User: How does this starting antibody Fv sit on its target, the phage head closure protein of Bacillus infantis?

Target: MNDILLFPSIVTVEDDLGQTEEIETYSNRVFCEKRPIAQTEFYQAGQAGIKPSRLLVVSVFDYSSQEKLMYNGKEYSVYRIYERPDDKVELYCEVRAGG

Starting design: VH: EVKLEESGGGLVQPGGSMKLSCAASGFTLSDDFIDWVRQSPEKGLEWVAEIINIVKPTAIHYAESVKGRFTVSRDDSKSSVYLQMNSLRAEDTGIYYCSGFAFLYWGQGTLVTVSA VL: QVVLTQSPGIMSASPGEKVTITCSASSSVNTIYWFQQKPGTSPKLWIYSTTDLESGVPARFRGSGSGTSYSLTISRMEAEDAATYYCQQHQSTYTTFGGGTKLEIK

In silico complex, binder last:
């Protein structure tokens, strides 16, 4: 694997008034590999109104059912996965609105 | 070729201040992570801080042992990250590394000695 | 924060011996990273995502484990494997390292 994506983490922060809140930040660094999306994926996803944008492969040990990620400065939704027999997970991603 | 180079270490008295620099070349600092990690014989490797440049707004996090005393900053025009260390203590003594790309790349380290 | 405890702290192995270094986490983590460090040099990423060997790492190395129990195994010790090995987790914002295991050649 020769690239990085970010999964969300929840961090606790304190504002100027001493109150604490939990915010979501993309700080969980995961090694990944970008792979080409098969033409059949575009067809099948399109029938569900989904526009595939990225296929990102990660270790199964780095995946804990995250529904979104950041890759190359863009936010993506994970709309489906495929767990390969070699302990990798394929993450099929669509660009998120607003990003 | 990716290269990270730390500088700015030296001898400082307890309670003093010091600023470390991490110069990056061979990759784009604004699209990456930089971590500060220190090493001592007593504690081994100890994570100090991270700056995550790829997210907006830039995320910065500190180890509890340094929070409030250390400040990370960056200067993208110089491809550099800085660690401002204030209120230094003897336990801050060690070799300070900067590390990038999820700990794949490491600089050579710079020695900080806090001694009366 | 997750405390990582490595065992043993120091060990020796003859060429050809199998070596196992363990890393115990104070609470469950999804994955562990391993670093190799030789005297006078910076740490090198050695194993990532629990099991994946970094580029250039010999195939005699293996990472395994889950939950709170992880290990690095060398199937047949070579002289060049003498180094200090650190485990690490950076699953969240609080990255932590193990105390290290110094592996010496007999």
């Amino acid at each position: 694997m020769n690239d990085i994506l970010l999964f969300p983490s929840i961090v606790t922060v304190e504002d100027d008034l001493g109150q604490t809140e939990e915010i979501e930040t993309y700080s969980n660094r995961v090694f990944c590999e970008k792979r080409p999306i098969a033409q059949t994926e575009f067809y099948q996803a399109g029938q569900a109104g989904i526009k595939p944008s990225r296929l990102l492969v990660v270790s199964v040990f780095d995946y804990s059912s995250q529904e979104k990620l950041m890759y190359n400065g863009k936010e993506y939704s994970v709309y489906r996965i495929y767990e390969r027999p070699d302990d990798k997970v394929e993450l099929y991603c669509e660009v998120r609105a607003g990003g | 070729e990716v290269k990270l180079e730390e500088s700015g270490g030296g001898l400082v008295q307890p309670g003093g201040s010091m600023k470390l620099s991490c110069a990056a070349s061979g990759f784009t600092l604004s699209d990456d992570f930089i971590d500060w990690v220190r090493q001592s014989p007593e504690k081994g490797l100890e994570w100090v801080a991270e700056i995550i440049n790829i997210v907006k707004p830039t995320a910065i996090h500190y180890a509890e042992s340094v929070k409030g005393r250390f400040t990370v900053s960056r200067d993208d025009s110089k491809s550099s990250v800085y660690l401002q260390m204030n209120s230094l203590r003897a336990e801050d003594t060690g070799i300070y590394y900067c590390s990038g790309f999820a700990f794949l790349y490491w600089g050579q380290g710079t020695l900080v000695t806090v001694s009366a | 924060q997750v405390v990582l405890t490595q065992s043993p702290g120091i060990m020796s192995a003859s060429p050809g011996e199998k070596v196992t270094i363990t890393c115990s986490a104070s609470s469950s983590v999804n994955t562990i990273y391993w670093f190799q460090q030789k005297p006078g040099t910076s740490p090198k990423l050695w194993i990532y995502s629990t099991t994946d060997l970094e580029s250039g790492v010999p195939a005699r190395f293996r990472g395994s484990g889950s939950g709170t129990s992880y290990s690095l195994t060398i199937s047949r010790m070579e002289a060049e494997d003498a180094a200090t090995y650190y485990c690490q987790q950076h699953q969240s914002t609080y990255t932590t390292f193990g105390g290290g295991t110094k592996l010496e050649i007999k």

Expert: All structures and outcomes here are computed, not observed. Numbering is sequential along each chain; binder residues carry VH or VL, and the rest are the target's.

Target Arg29 forms salt bridges with VH Asp35 and VH Glu50, flanked by VH Phe33 and VH Phe103. Target Phe31 lies against VH Phe101, VL Tyr33 and VL Tyr48. VL Thr31 meets Phe61, and VL Ser49 hydrogen-bonds to Asp62.

User: Is histidine in place of VH Phe33, with valine in place of VL Thr93, harmful or helpful?

Expert: Helpful, the predictions suggest. Histidine gives up Ile4 and Leu6 but stays against Arg29 and adds a hydrogen bond to it, which phenylalanine cannot make. Valine offers Val11 a wholly nonpolar neighbour. Either could explain the gain, and both enter the baseline.

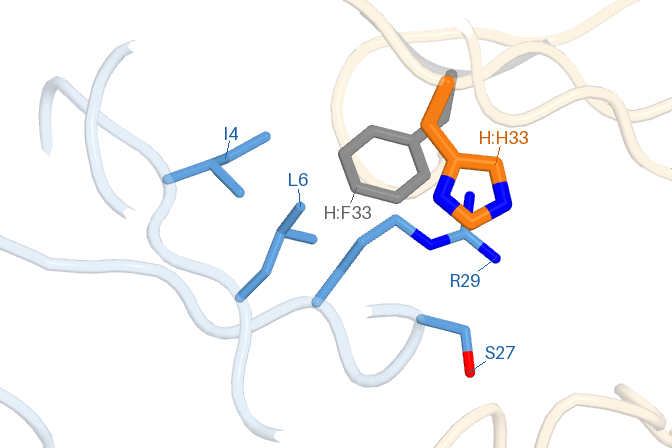
Histidine in place of VH Phe33 near Ile4 and Arg29, with the old side chain gray, the new orange and target residues blue. Throughout, dashed lines are the polar contacts of just the one model drawn; a bond that most other predictions lack is treated as absent in the text.

User: True or false: isoleucine in place of both VH Glu50 and VH Leu104, with valine in place of VH Ile54, would outperform the baseline.

Expert: False, it is predicted to underperform. Valine trades Asn72 and Gly73 for Leu6, and VH Ile104 gains Phe31 as VH Phe101 loses it. Arg29 loses a nearby negative charge and its bond to VH His33, plausibly part of the cost.

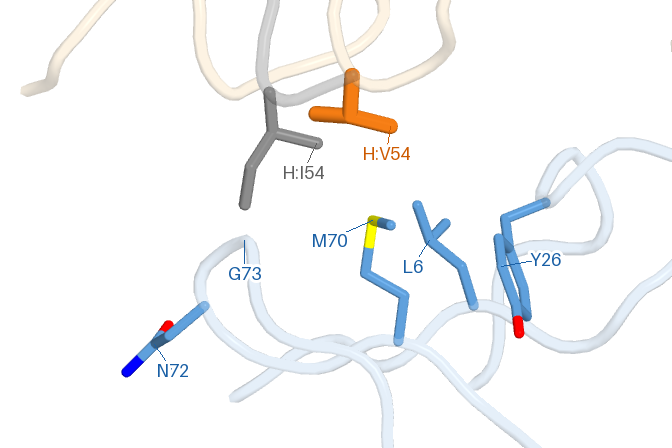
Valine in place of VH Ile54, with Leu6, Asn72 and Gly73.

User: Tell me whether phenylalanine in place of VH His33, serine in place of VL Thr31 and isoleucine in place of VL Thr95 affect binding.

Expert: They seem to: predicted binding weakens. Serine keeps Phe61 and adds a hydrogen bond to Asp62, while VL position 95 still only grazes Arg29. Phenylalanine regains Ile4 but forfeits the hydrogen bond to Arg29, which may matter more.

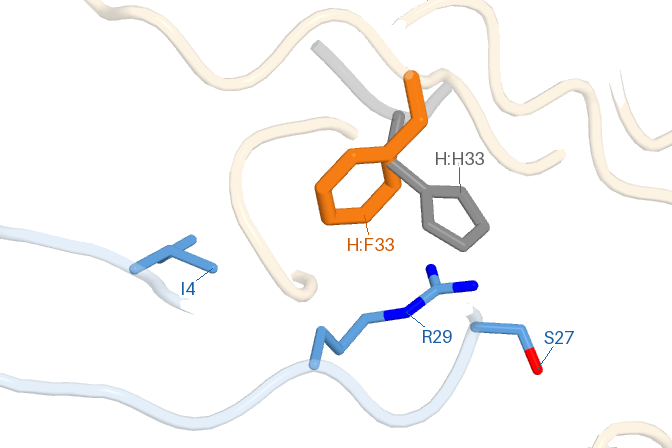
Phenylalanine in place of VH His33, with Ile4, Ser27 and Arg29.

User: Is glutamate in place of VH Asp35, with leucine in place of VL Thr31 and arginine in place of VL Tyr33, deleterious to binding?

Expert: Yes, severely so in the prediction. The old residues engage Arg29, Phe61, Phe31 and Asp62. The variant cannot be placed reliably, so its contacts are unknown.

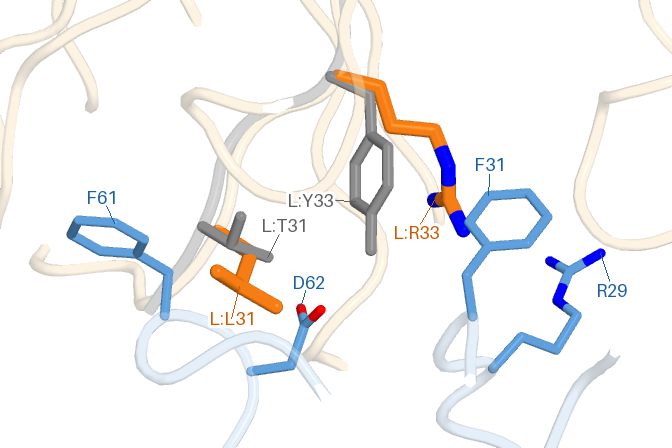
Leucine in place of VL Thr31 and arginine in place of VL Tyr33, overlaid on the baseline pose near Phe31 and Phe61.

User: Determine whether tyrosine in place of VH Val55, with threonine in place of VL His90, retains, exceeds or falls short of baseline binding.

Expert: It is predicted to fall far short. Where valine skims the surface, tyrosine reaches Leu6, Met70 and Gly73, but VH Ile54 loses Asn72 and Gly73. Threonine, perhaps too short, drops histidine's hydrogen bond to the Arg29 backbone, and VL Tyr33 loses its bond to Asp62.

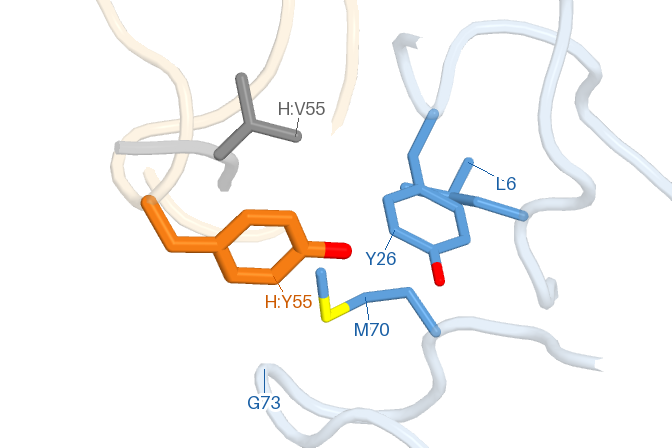
Tyrosine in place of VH Val55, with Leu6, Met70 and Gly73.

User: Tell me what isoleucine in place of VL Thr31, with glutamate in place of VL Asp52, does to affinity.

Expert: It lowers predicted affinity sharply. In the baseline, threonine meets Phe61 and aspartate pairs with Lys88. Both replacements are larger and might fit poorly, but no dependable structure emerges to show it.

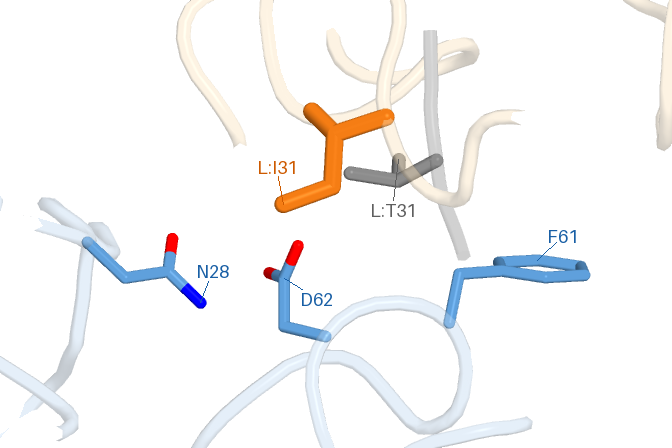
Isoleucine in place of VL Thr31, with Phe61 and Asp62.

User: Is glutamate in place of VL Asn30, with arginine in place of VL His90, harmful or helpful?

Expert: Very harmful, by the prediction. Glutamate preserves asparagine's hydrogen bond to Ser64. Arginine loses the bond to the Arg29 backbone and brings positive charge near that positive residue, making it the likelier cause.

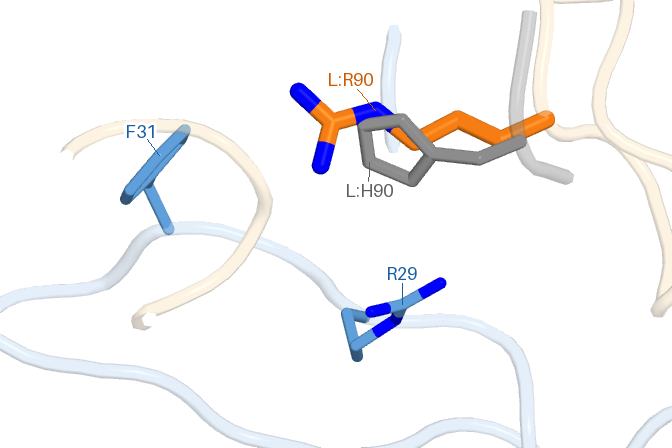
Arginine in place of VL His90, with Arg29 and Phe31.

User: True or false: asparagine in place of both VH His33 and VL His90 would outperform the baseline.

Expert: False, it is expected to underperform. Both hydrogen bonds to Arg29 disappear, and VH Ala102 and VH Phe103 lose their packing against it. Polarity alone seems insufficient to replace this pair of rings.

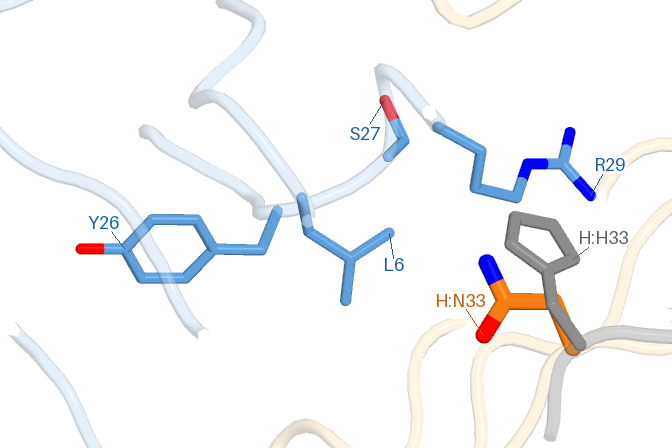
Asparagine in place of VH His33, with Ser27 and Arg29.

User: Tell me whether tyrosine in place of VH Phe101, alanine in place of VH Leu104 and proline in place of VL Tyr94 affect binding.

Expert: They seem to: predicted binding improves. In CDR-H3, tyrosine leaves Asp3, keeps Ile4 and Phe31, and hydrogen-bonds to the Asn2 backbone. VH position 104 still only brushes Phe31, and VL position 94 has no lasting contact either way. The new bond may outweigh one lost between VL Tyr33 and Asp62, though this step isolates no mutation. All three join the baseline.

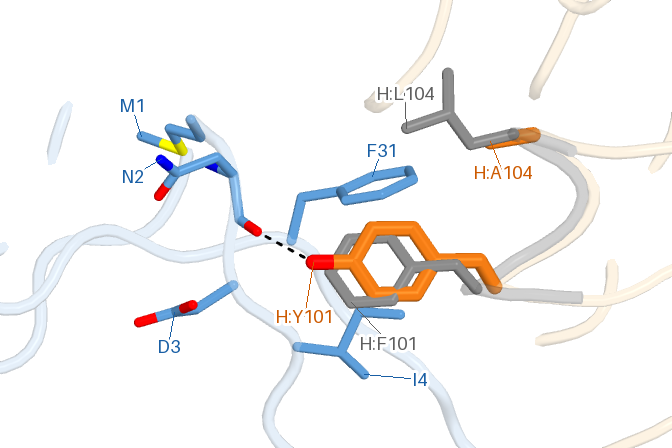
Tyrosine in place of VH Phe101 and alanine in place of VH Leu104, with Asn2, Ile4 and Phe31.

User: Is leucine in place of VH Tyr101, with methionine in place of VH Ala104 and glycine in place of VL Ser49, deleterious?

Expert: Yes, modelled binding suffers greatly. Leucine keeps Ile4 but loses Asn2 and Phe31, and glycine lacks serine's hydroxyl for Asp62. Methionine reaches Phe31 and VL Tyr33 regains Asp62, apparently without compensating.

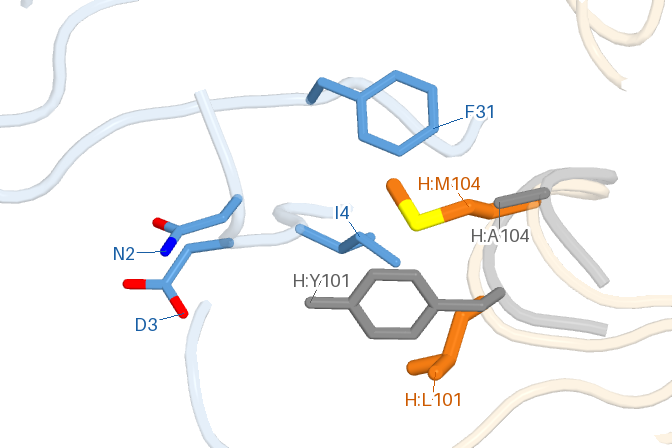
Leucine in place of VH Tyr101 and methionine in place of VH Ala104, with Asn2, Ile4 and Phe31.

User: Determine whether tyrosine in place of VL Asn30, with tryptophan in place of VL Tyr48, retains, exceeds or falls short of baseline binding.

Expert: It falls short, as modelled. Tryptophan maintains the framework's contact with Phe31. Tyrosine rests against Ser64 without asparagine's hydrogen bond, and VL Gln91 loses Asn28; either loss could contribute.

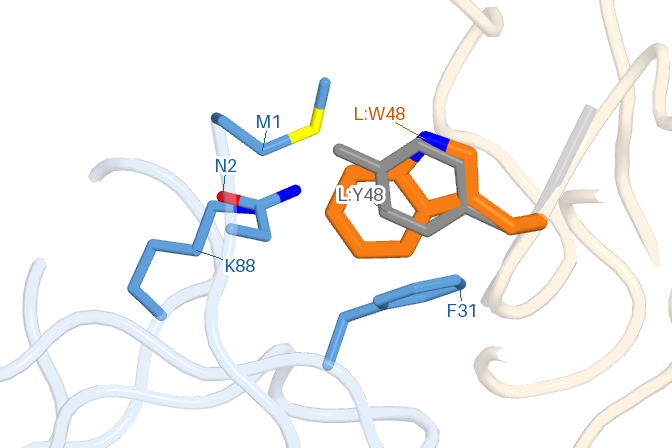
Tryptophan in place of VL Tyr48, with Met1 and Phe31.

User: Tell me what arginine in place of both VH Asp35 and VL Tyr33 does to affinity.

Expert: It greatly lowers computed affinity, leaving no trustworthy placement. Arg29's acidic partner becomes positive, probably repelling it, and Phe31 loses an aromatic neighbour.

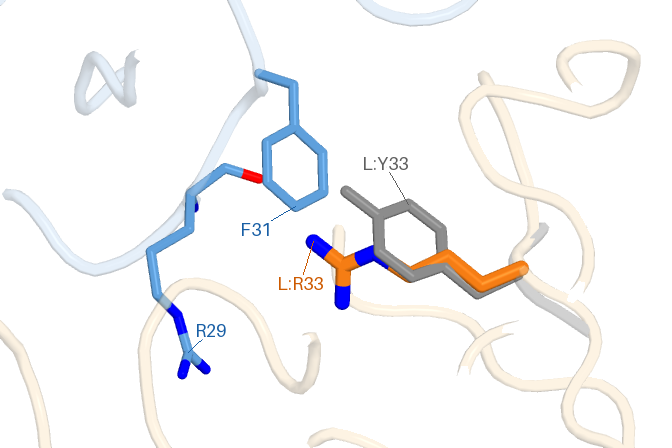
Arginine in place of VL Tyr33, overlaid on the baseline pose near Arg29 and Phe31.

User: Is serine in place of VH Phe103, with glutamate in place of VL Thr31, harmful or helpful?

Expert: Markedly harmful, the predictions indicate. The complex's arrangement is uncertain, but removing a ring from beside Arg29 and putting charge beside nonpolar Phe61 could both be costly.

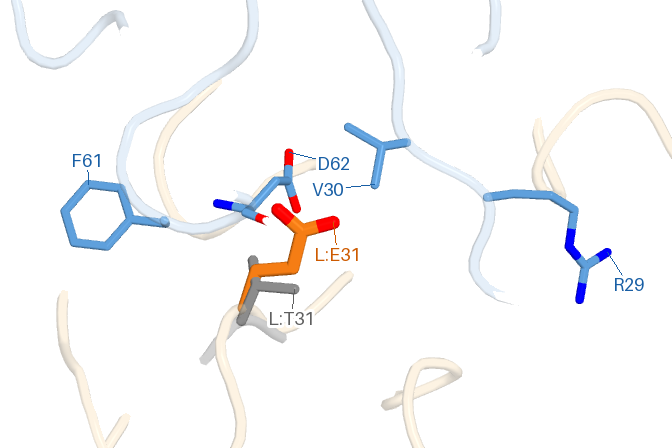
Glutamate in place of VL Thr31, overlaid on the baseline pose near Phe61 and Asp62.

User: True or false: leucine in place of both VH Ile52 and VL Thr31, with glutamine in place of VH Phe103, would outperform the baseline.

Expert: False, it is predicted to underperform badly. The original side chains lie against Ser27, Phe61 and Arg29, respectively. With no reliable structure for the variant, contacts cannot explain the loss.

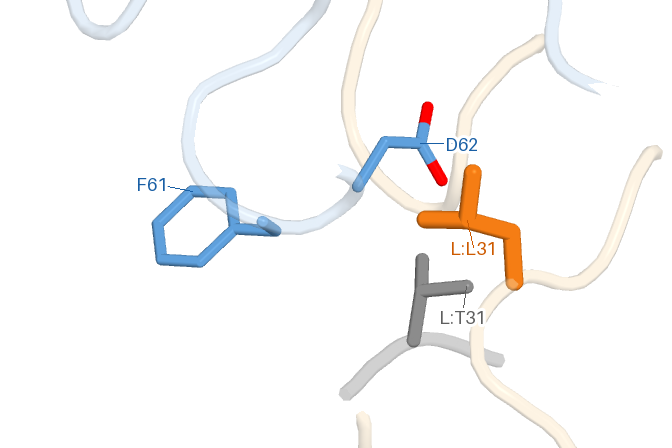
Leucine in place of VL Thr31, with Phe61 and Asp62.

User: Tell me whether methionine in place of VL Thr31, with isoleucine in place of VL Tyr33, affects binding.

Expert: It seems to: computed binding weakens greatly. Methionine still meets Phe61, but isoleucine makes no persistent contact, suggesting that tyrosine's ring against Phe31 is missed.

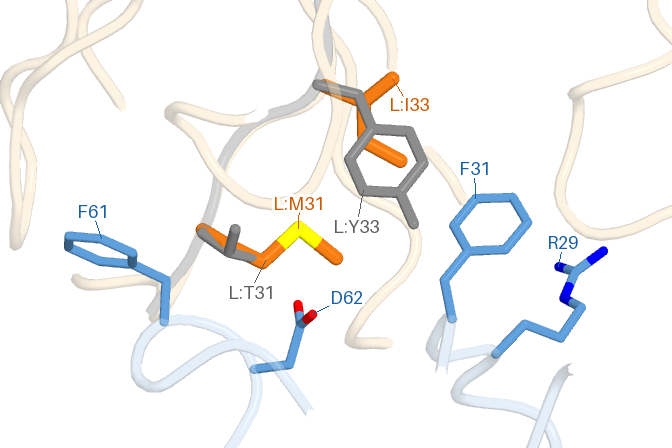
Methionine in place of VL Thr31 and isoleucine in place of VL Tyr33, with Phe31 and Phe61.

User: Is aspartate in place of VL Tyr48, with glycine in place of VL Ser49, deleterious?

Expert: Yes, the predicted loss is large. Aspartate still touches Phe31, but a charged group probably suits that ring poorly. Glycine loses serine's bond to Asp62, while VL Tyr33 gains a bond there and lets go of Phe31.

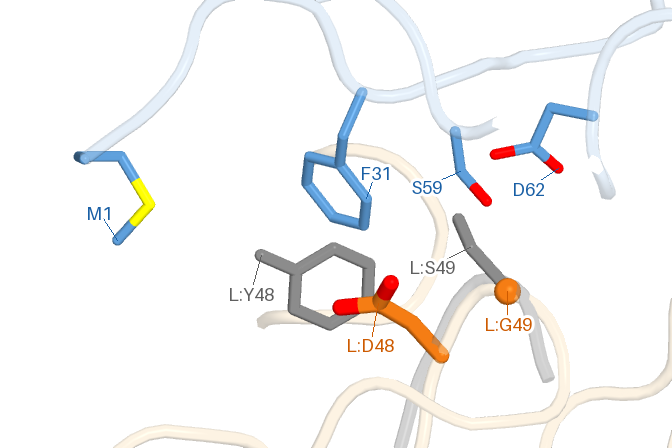
Aspartate in place of VL Tyr48 and glycine in place of VL Ser49, with Phe31 and Asp62.

User: Which design is best overall?

Expert: The baseline carrying VH His33, VH Tyr101, VH Ala104, VL Val93 and VL Pro94. Its interface is confidently modelled, and it is predicted to bind far better than the start.

Final design: VH: EVKLEESGGGLVQPGGSMKLSCAASGFTLSDDHIDWVRQSPEKGLEWVAEIINIVKPTAIHYAESVKGRFTVSRDDSKSSVYLQMNSLRAEDTGIYYCSGYAFAYWGQGTLVTVSA VL: QVVLTQSPGIMSASPGEKVTITCSASSSVNTIYWFQQKPGTSPKLWIYSTTDLESGVPARFRGSGSGTSYSLTISRMEAEDAATYYCQQHQSVPTTFGGGTKLEIK

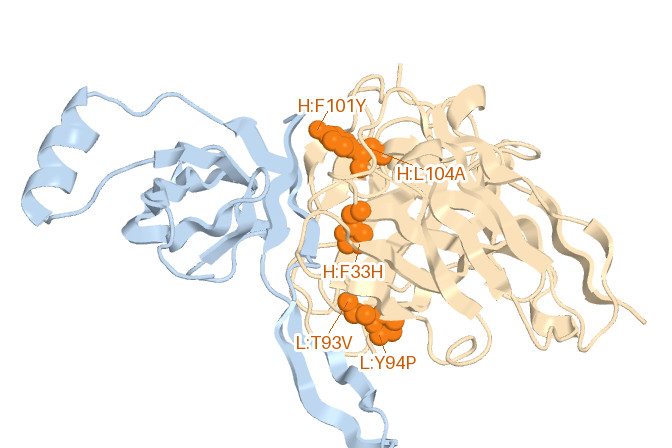
The final complex, target pale blue and binder pale orange, with side chains that differ from the start as orange spheres.

User: What does this target want from a binder?

Expert: Every step combines mutations, so individual preferences are inferred. The predictions favor surrounding target Arg29 with acids at VH 35 and VH 50, hydrogen-bonding histidines at VH 33 and VL 90, and phenylalanine at VH 103. Around target Phe31, they favor tyrosines at VL 33, VL 48 and VH 101, the last also bonding to the Asn2 backbone.

Elsewhere they favor compact polar residues: VL Asn30 for Ser64, VL Thr31 for Phe61, VL Ser49 for Asp62 and VL Asp52 for Lys88. They disfavor positive charge near Arg29, stripping rings from around Phe31, enlarging VL 31, and giving up the hydrogen bonds to Arg29 for extra nonpolar contact.